# Shaping an antibody interface against an HTH domain-containing protein

The target was an HTH domain-containing protein from Erysipelotrichaceae: MSRHVFTDEQIKELNNNPYVISVTPKYVNYSEEFKKLFLKDYNDGMPPIDIFKKYGFDPDLLGEQRRHNFVKRIKRQSQRLDGFKDMRKVNSGRP

The starting antibody Fv, with its heavy chain (HC) and light chain (LC) each numbered sequentially, was: VH: QVQLQQSGPELVKPGASVKISCKASGYTFTSYFMSWVKQRPGEGPEWIGRIKARTGIISSTGKFKDKATLTADKSSNTAYIHLSSLTSEDSAVYFCARGETAFALAYWGQGTTLTVSS VL: DIQMTQSPASLSASVGEAVTITCRLSENVSDNLAWYQQKQGKSPQLLVYRSSNLAEGVPSRFSGSGSGTQFSLKINSLQPEDFGTYYCQHVSFESSTFGGGTKLEIK

Predicted structure:
Amino acid sequence: MSRHVFTDEQIKELNNNPYVISVTPKYVNYSEEFKKLFLKDYNDGMPPIDIFKKYGFDPDLLGEQRRHNFVKRIKRQSQRLDGFKDMRKVNSGRP
Amino acid sequence: QVQLQQSGPELVKPGASVKISCKASGYTFTSYFMSWVKQRPGEGPEWIGRIKARTGIISSTGKFKDKATLTADKSSNTAYIHLSSLTSEDSAVYFCARGETAFALAYWGQGTTLTVSS
Amino acid sequence: DIQMTQSPASLSASVGEAVTITCRLSENVSDNLAWYQQKQGKSPQLLVYRSSNLAEGVPSRFSGSGSGTQFSLKINSLQPEDFGTYYCQHVSFESSTFGGGTKLEIK
């Protein structure tokens, strides 16, 4: 079952994936390469759960809420880079 | 101490099938992918595929999709490779190996020699 | 499919010398490359993962470098136990490919 906080064993498992830069108990820091690959597949119509599986992630370990939050975050980041908007207001410190 | 203990050597006739086992200990079996690698005498290793016991997620090369079936038994911490319709081209040493950071293969079984001979 | 060219195919060097083995790929793989050593009759052993990270227990005379399409494994101050065959490996979740190998003989 997905949890609010990753266990040490879950952190080790996530760190096995080459698309992971680092893991804290609360979030996964994904590589820029993964974010680009994810966004491409997402825009091609692939469901987020299948994209995570495609790149070796266990979607149940991540949990539905983390998967949803990731999609929202990369879409927002993509639009800001394309639009050259001021990034200071969106940096709330939230992962 | 991660340990991967493979089943013993096999001598089989062409057309038969074989199942090679890899029993894991010293780590949480369900949390990692197990890979299988083929190596013919005098040749380099050839990656067959990987399986994760918790999820059943498998990836494998197209070359082996009709030749090899990967399974895992969570209750015995054992991964299996089933090889079918054997020919002399299937004679090789078969290794199981556990992935680690970046899917690099950090822990290896001792290898299982398969000889397909008429 | 990604083509991998590992060179040289064989190499002979004296104890104490330094050697470099290279691996070239037909596509950019970022840092998703590993290096292995295999002694005759034994399983391969991981030396380097993610291009430049030494695996646990590997002596510091080994080093990996490179990214994209060209990678190198360097062995400083060769020891008698370093003879064997070395392989690079491109790793992705969907597939994996080993190089053709470099046989290293110590003279």
């Amino acid at each position: 079952m997905s949890r609010h906080v990753f266990t040490d064993e879950q952190i080790k498992e996530l760190n096995n994936n080459p698309y992971v830069i680092s893991v804290t108990p609360k979030y996964v820091n994904y590589s820029e390469e993964f974010k680009k690959l994810f966004l491409k597949d997402y825009n091609d119509g692939m469901p987020p759960i299948d994209i995570f599986k495609k790149y070796g992630f266990d979607p149940d370990l991540l949990g539905e809420q983390r998967r949803h939050n990731f999609v929202k975050r990369i879409k927002r980041q993509s639009q800001r880079l394309d639009g050259f908007k001021d990034m200071r207001k969106v940096n709330s410190g939230r992962p | 101490q991660v340990q991967l203990q493979q089943s013993g050597p096999e001598l089989v006739k062409p057309g038969a099938s074989v199942k090679i086992s890899c029993k894991a200990s010293g780590y949480t079996f369900t949390s990692y992918f197990m890979s299988w690698v083929k190596q013919r005498p005098g040749e380099g290793p050839e990656w067959i595929g990987r399986i994760k016991a918790r999820t059943g997620i498998i990836s494998s090369t197209g070359k082996f999709k009709d030749k090899a079936t990967l399974t895992a038994d969570k209750s015995s911490n054992t991964a299996y490779i089933h090889l079918s319709s054997l020919t002399s081209e299937d004679s090789a040493v078969y290794f199981c190996a556990r992935g680690e950071t970046a899917f690099a293969l950090a822990y290896w079984g001792q290898g299982t020699t398969l000889t397909v001979s008429s | 499919d990604i083509q991998m060219t590992q060179s040289p195919a064989s190499l002979s060097a004296s104890v104490g010398e330094a050697v470099t083995i290279t691996c070239r790929l037909s596509e950019n793989v970022s840092d998703n490359l590993a290096w292995y050593q295999q002694k005759q009759g034994k399983s391969p052993q991981l030396l380097v993962y993610r291009s430049s990270n030494l695996a646990e227990g590997v002596p510091s005379r080994f080093s990996g470098s490179g990214s994209g399409t060209q990678f190198s494994l360097k062995i400083n101050s060769l020891q008698p136990e370093d003879f064997g065959t070395y392989y690079c490996q491109h790793v992705s979740f969907e597939s994996s490919t080993f190089g053709g190998g470099t046989k290293l003989e110590i003279k």

All structures and binding effects described here came from computation, and none was measured.

## The CDR-H2 and CDR-L3 contacts

The first candidate combined HC K52->N in CDR-H2 with LC F93->N in CDR-L3. Its predicted engagement with the target faded. HC K52 had formed a salt bridge with target E13, and LC F93 had rested against target Y55 and G56. No reliable pose emerged, but asparagine probably replaced neither the charge nor the nonpolar surface. The starting design was retained.

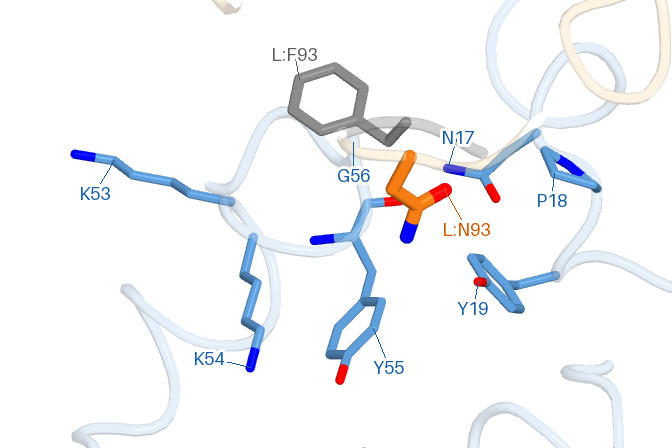
LC F93->N is overlaid on the earlier pose, with the old side chain gray, the new one orange and target residues, including Y55 and G56, blue. Throughout, dashed lines are the polar contacts of just the one model drawn; the text goes by what most predictions agree on, which may be fewer bonds.

## The heavy chain around target N16

As a result of HC Y32->W in CDR-H1 and HC E100->D in CDR-H3, predicted affinity was gained. Tryptophan lay against target N16 as tyrosine had, and aspartate, like glutamate, only grazed it. These similar contacts did not explain the gain. Both mutations were carried forward.

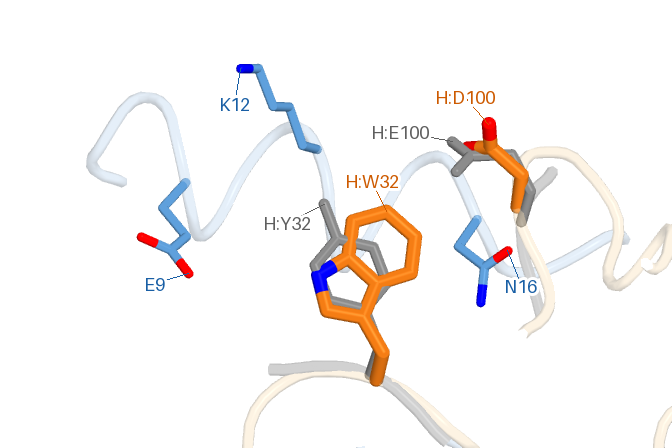
HC Y32->W and E100->D are shown with target E9, K12 and N16.

When HC F103->Y in CDR-H3 and LC F93->N were introduced into the best design so far, modelled binding declined sharply, and the pair was dropped. HC F103 had made a main-chain hydrogen bond with target N16 and covered N16, N17 and P18, while LC F93 had met target K54, Y55 and G56. Both mutations added polarity to packing surfaces, a plausible cost, although the new complex was too uncertain to inspect.

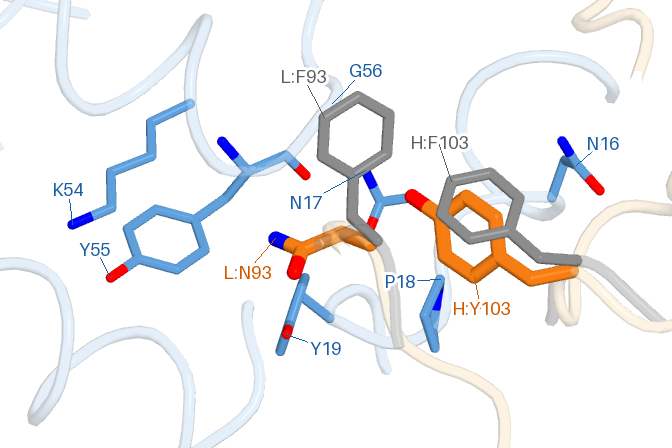
LC F93->N and HC F103->Y are overlaid on the earlier pose near target N16, P18 and Y55.

The next candidate carried HC S31->F and F33->L in CDR-H1, with HC G99->L and F103->L in CDR-H3. Its predicted engagement fell steeply, and it was discarded without a dependable pose. HC S31 had skirted target E9 and E13, and HC G99 had skirted target N16, so larger residues may have crowded these sites. The other mutations removed rings from beside target G56 and the N16 to P18 loop.

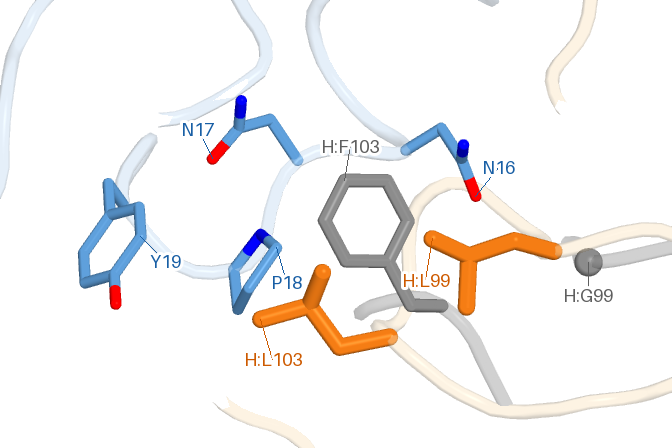
HC F103->L and G99->L are overlaid on the earlier pose beside target N16 to Y19.

## Target P18 and its surroundings

With HC T101->V in CDR-H3 and LC S30->H and N32->H in CDR-L1, computed affinity rose, and all three were kept. LC H30 reached target E33, whereas serine had lacked a lasting contact. LC H32 turned glancing contacts into packing against target P18 and a hydrogen bond to E33. Histidine offers both a flat ring and a hydrogen-bond donor, which probably suited this proline and carboxylate. HC V101 only brushed target N16.

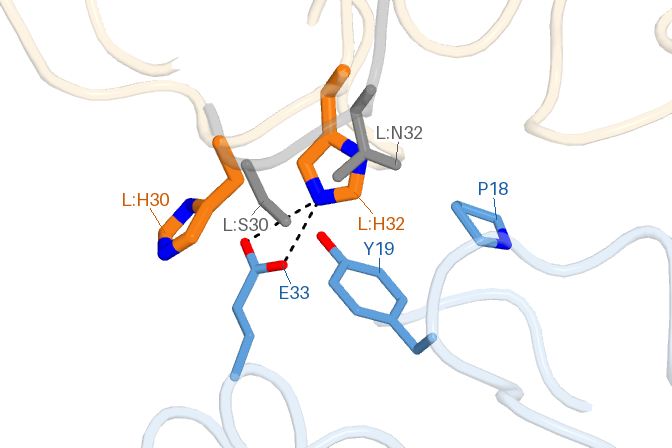
LC N32->H and S30->H are shown with target P18, Y19 and E33.

When HC K52->F and F103->E were introduced, predicted binding declined greatly, and the candidate, which could not be placed reliably, was rejected. The first mutation removed the charge paired with target E13. The second put a carboxylate where a ring had covered target N17 and P18, probably a poor match for proline's nonpolar surface.

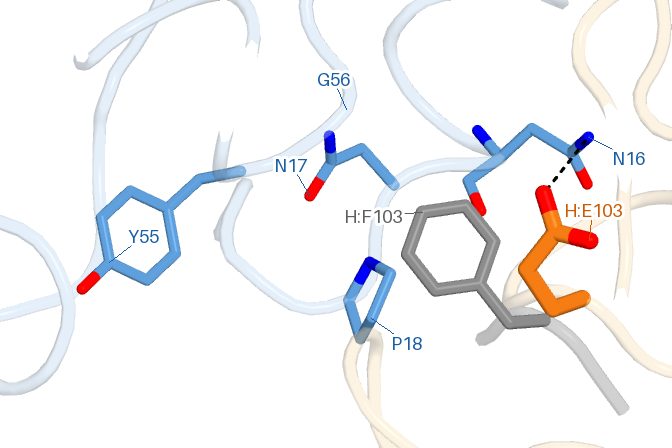
HC F103->E is shown with target N16, N17, P18, Y55 and G56.

The variant with HC I57->G in CDR-H2 and LC H32->N was expected to engage the target far more weakly and was set aside. Glycine removed the side chain that had leaned on target K53, and the reversion removed the histidine that had met target P18 and E33. Either loss could have mattered, and no trustworthy pose remained.

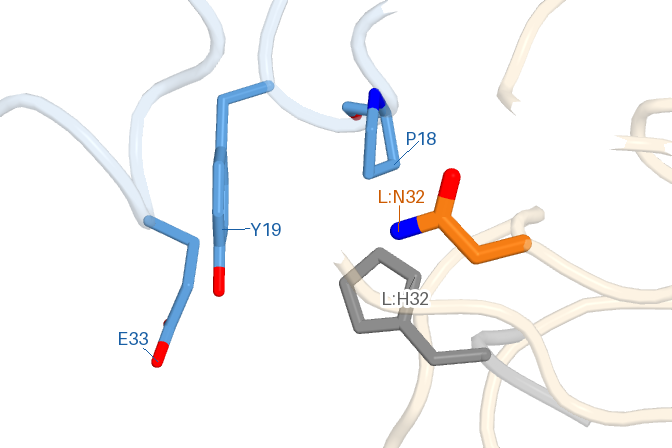
LC H32->N is shown with target P18, Y19 and E33.

## CDR-H3 and the neighboring loops

As a result of HC A102->G alone, predicted affinity was gained, and the mutation was adopted. This CDR-H3 position kept its main-chain hydrogen bond with target N16. HC V101 acquired a backbone hydrogen bond to the same residue, while HC W32 lost its packing against target K12. Removing the methyl group may have let the loop settle more favorably around N16.

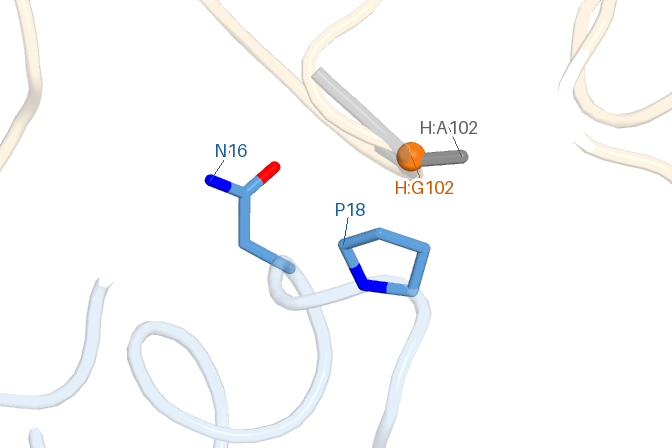
HC A102->G is shown with target N16 and P18.

When HC W32->Y and the CDR-L3 mutation LC S92->I were introduced, modelled binding improved, and both joined the best design so far. The restored tyrosine touched target K12 and N16 as lightly as tryptophan had. LC I92 just reached target Y19, where serine had made no persistent contact. Added nonpolar surface may have helped, but such faint contacts explained little.

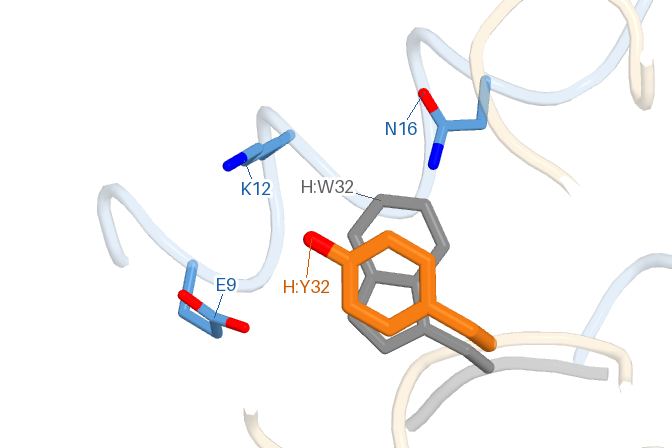
HC W32->Y is shown with target E9, K12 and N16.

A candidate bearing HC G99->R, HC D100->Y and LC F93->Y showed much weaker predicted engagement and was not kept. The HC mutations placed bulky residues where small ones had grazed target N16, and the LC mutation added a hydroxyl to the ring beside target K54 and Y55. Crowding in CDR-H3 was a reasonable inference, though there was no firm pose to confirm it.

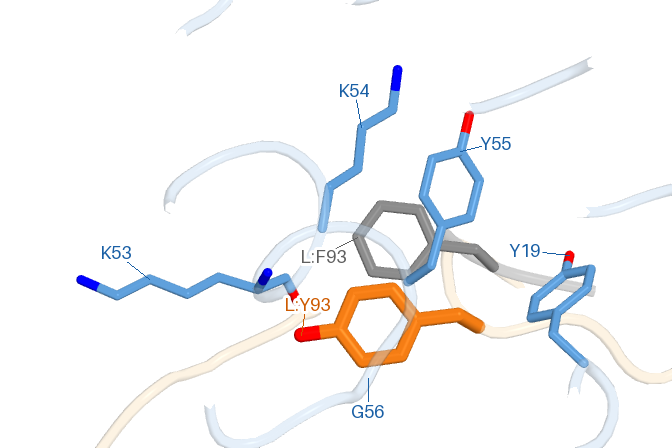
LC F93->Y is overlaid on the earlier pose near target Y19, K54 and Y55.

With HC I57->M, V101->K and G102->T, plus LC R50->S in CDR-L2, much computed affinity was lost, and the set was rejected. New contacts did appear: HC M57 reached target G56 as well as K53, HC K101 traded a bond with target N16 for bonds to the N15 and V20 backbone, and CDR-H1 engaged target K12 and N16.

However, HC T102 and F103 lost their main-chain bonds to target N16, HC F103 stopped packing against N16 and N17, and LC S50 lacked arginine's bond to the target V20 backbone. The added contacts apparently could not compensate.

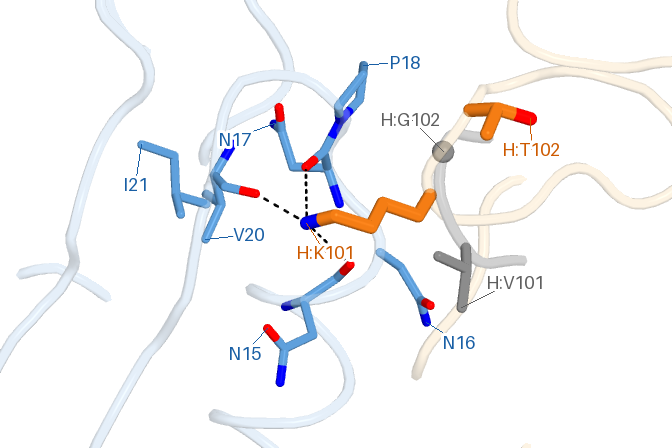
HC V101->K and G102->T are shown with target N15, N16, N17 and V20.

## CDR-L3 between target Y19 and Y55

When LC N53->Q in CDR-L2 was introduced with LC F93->V, E94->I and S96->D in CDR-L3, predicted binding improved, and all four were carried forward. LC F93 had contacted target K54 and Y55, whereas valine nestled against P18, Y19 and Y55. LC I94 covered target K54 and Y55, where glutamate had only brushed K54, and LC I92 gained a backbone hydrogen bond to target Y19. LC positions 53 and 96 made no steady contact before or after. The branched side chains plausibly fitted this patch better, although neither was tested alone.

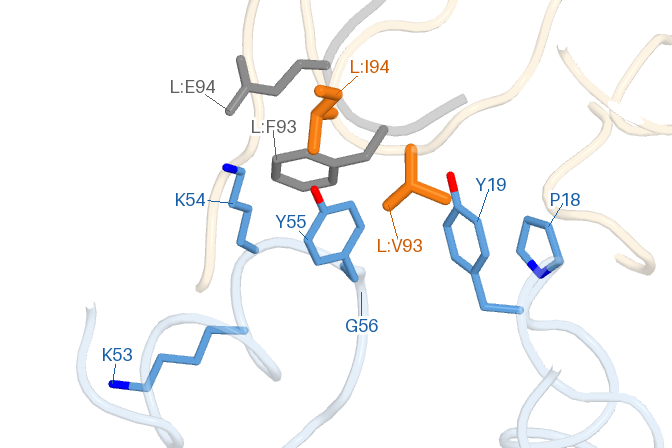
LC F93->V and E94->I are shown with target P18, Y19, K54 and Y55.

## The acidic patch at target E13 and D58

The HC R54->N and I57->V variant's predicted engagement faded markedly, and it was dropped with its pose unresolved. In CDR-H2, HC R54 had formed salt bridges with target E13 and D58, which a short, neutral asparagine could not reproduce. Valine also shortened the side chain lying against target K53.

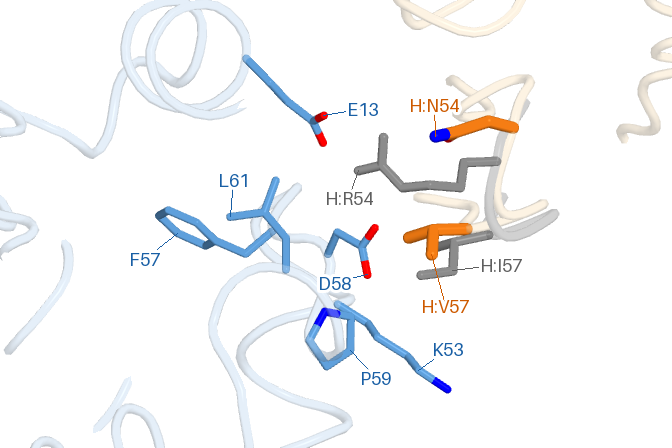
HC I57->V and R54->N are shown with target E13, K53 and D58.

As a result of HC S31->D, HC R54->G and LC R50->Y, expected affinity fell heavily, and this candidate was also discarded without a credible pose. It lacked the arginine spanning target E13 and D58, as well as the one now bonded to the target N17 backbone. HC D31 also brought negative charge near target E9 and E13, where repulsion was likely.

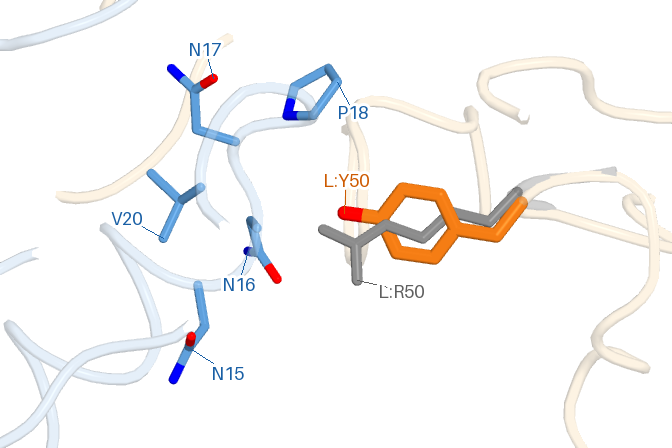
LC R50->Y is overlaid on the earlier pose near target N17, P18 and V20.

## The target loops at G56 and N16

When HC F33->M, G102->M and F103->I were introduced, modelled binding declined severely, and none was retained. The mutations removed the rings at target G56 and the N16 to P18 loop, and added a long side chain where glycine had bonded to the N16 backbone. The new arrangement was uncertain, but lost packing and crowding were both plausible.

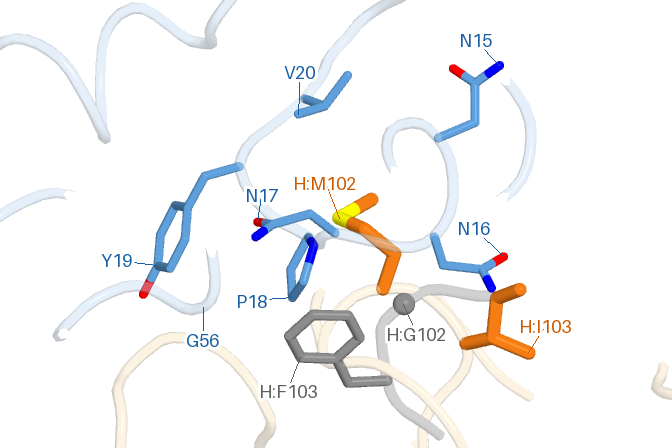
HC G102->M and F103->I are overlaid on the earlier pose near target N16, N17 and P18.

The HC F33->T and LC V93->M variant's predicted engagement weakened greatly, so it was rejected. Methionine preserved valine's contacts with target P18, Y19 and Y55, but threonine lost hold of target G56. Hydrogen bonds from HC T28 to target E9 and from HC V101 to target N16 also disappeared. This suggested, without proving, that HC F33 supported the surrounding loops.

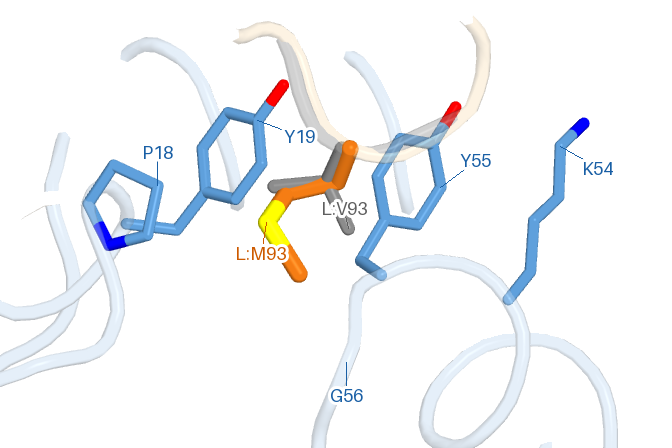
LC V93->M is shown with target P18, Y19 and Y55.

With the reversions HC D100->E and G102->A, computed affinity was neither clearly gained nor lost, and the best design so far stood. HC D100 had by now formed a salt bridge with target K12, whereas glutamate merely grazed target N16. Alanine kept the main-chain bond to N16. The contacts did not explain the tie, which suggested that glycine's earlier advantage depended on context.

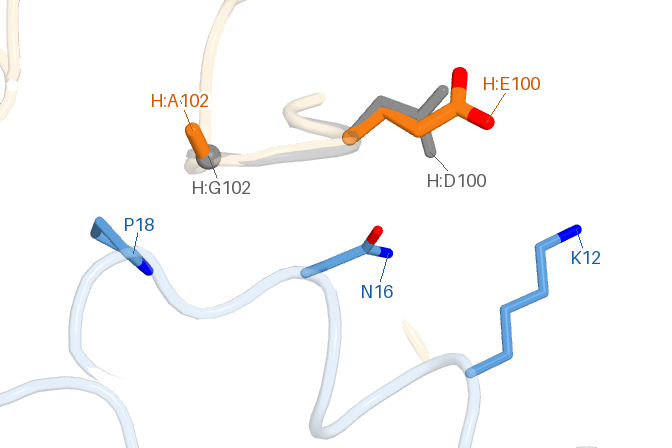
HC G102->A and D100->E are shown with target K12, N16 and P18.

When HC S31->T, HC F33->W and LC I94->D were introduced, predicted binding declined, and the candidate was not adopted. HC T31 turned light contacts into packing against target E9 and E13, with a hydrogen bond to E9, and HC W33 still met target G56. LC D94, however, gave up isoleucine's packing against target K54 and Y55. LC I92 lost its bond to target Y19, and LC V93 slipped off target P18. The CDR-L3 losses probably outweighed the additions.

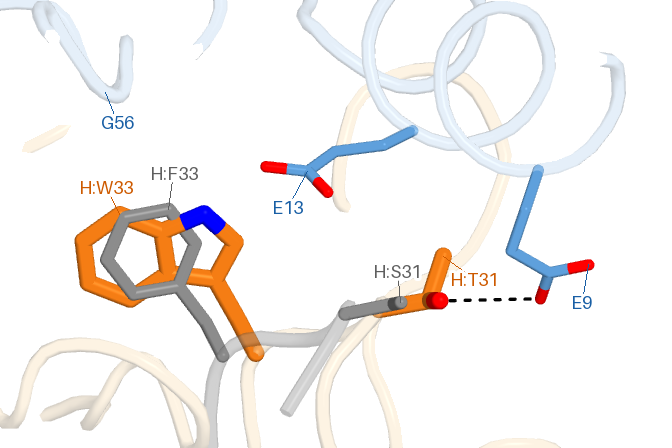
HC S31->T and F33->W are shown with target E9, E13 and G56.

## The whole interface

The best design overall carried HC E100->D, T101->V and A102->G, with LC S30->H, N32->H, N53->Q, S92->I, F93->V, E94->I and S96->D. It was predicted to bind far better than the start, through a confidently modelled interface.

Its sequence was: VH: QVQLQQSGPELVKPGASVKISCKASGYTFTSYFMSWVKQRPGEGPEWIGRIKARTGIISSTGKFKDKATLTADKSSNTAYIHLSSLTSEDSAVYFCARGDVGFALAYWGQGTTLTVSS VL: DIQMTQSPASLSASVGEAVTITCRLSENVHDHLAWYQQKQGKSPQLLVYRSSQLAEGVPSRFSGSGSGTQFSLKINSLQPEDFGTYYCQHVIVISDTFGGGTKLEIK

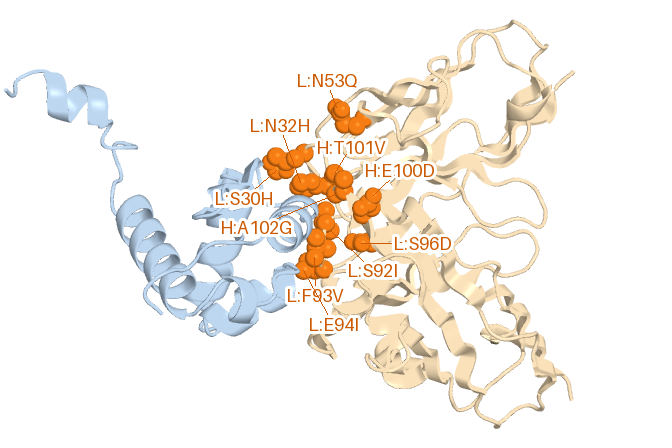
The whole final complex is shown with the target pale blue, the binder pale orange and side chains that differ from the start as orange spheres.

The predictions favored a CDR-H3 whose backbone bonded to target N16, with glycine or alanine at HC 102 and phenylalanine at HC 103 against target N17 and P18. They favored positive side chains at HC 52 and 54 facing the acidic patch of target E13 and D58, a ring at HC 33 over target G56, and isoleucine at HC 57 beside target K53. In the LC, they favored histidines at 30 and 32 near target E33, arginine at 50 to reach the target backbone, and branched nonpolar residues at 92 to 94 across target P18, Y19, K54 and Y55.

They disfavored bulk at HC 99 or 102, replacement of HC F103, loss of the CDR-H2 charges, and small polar or acidic residues at LC 93 and 94. Because nearly all mutations were tested in groups, these preferences remained inferences from combinations.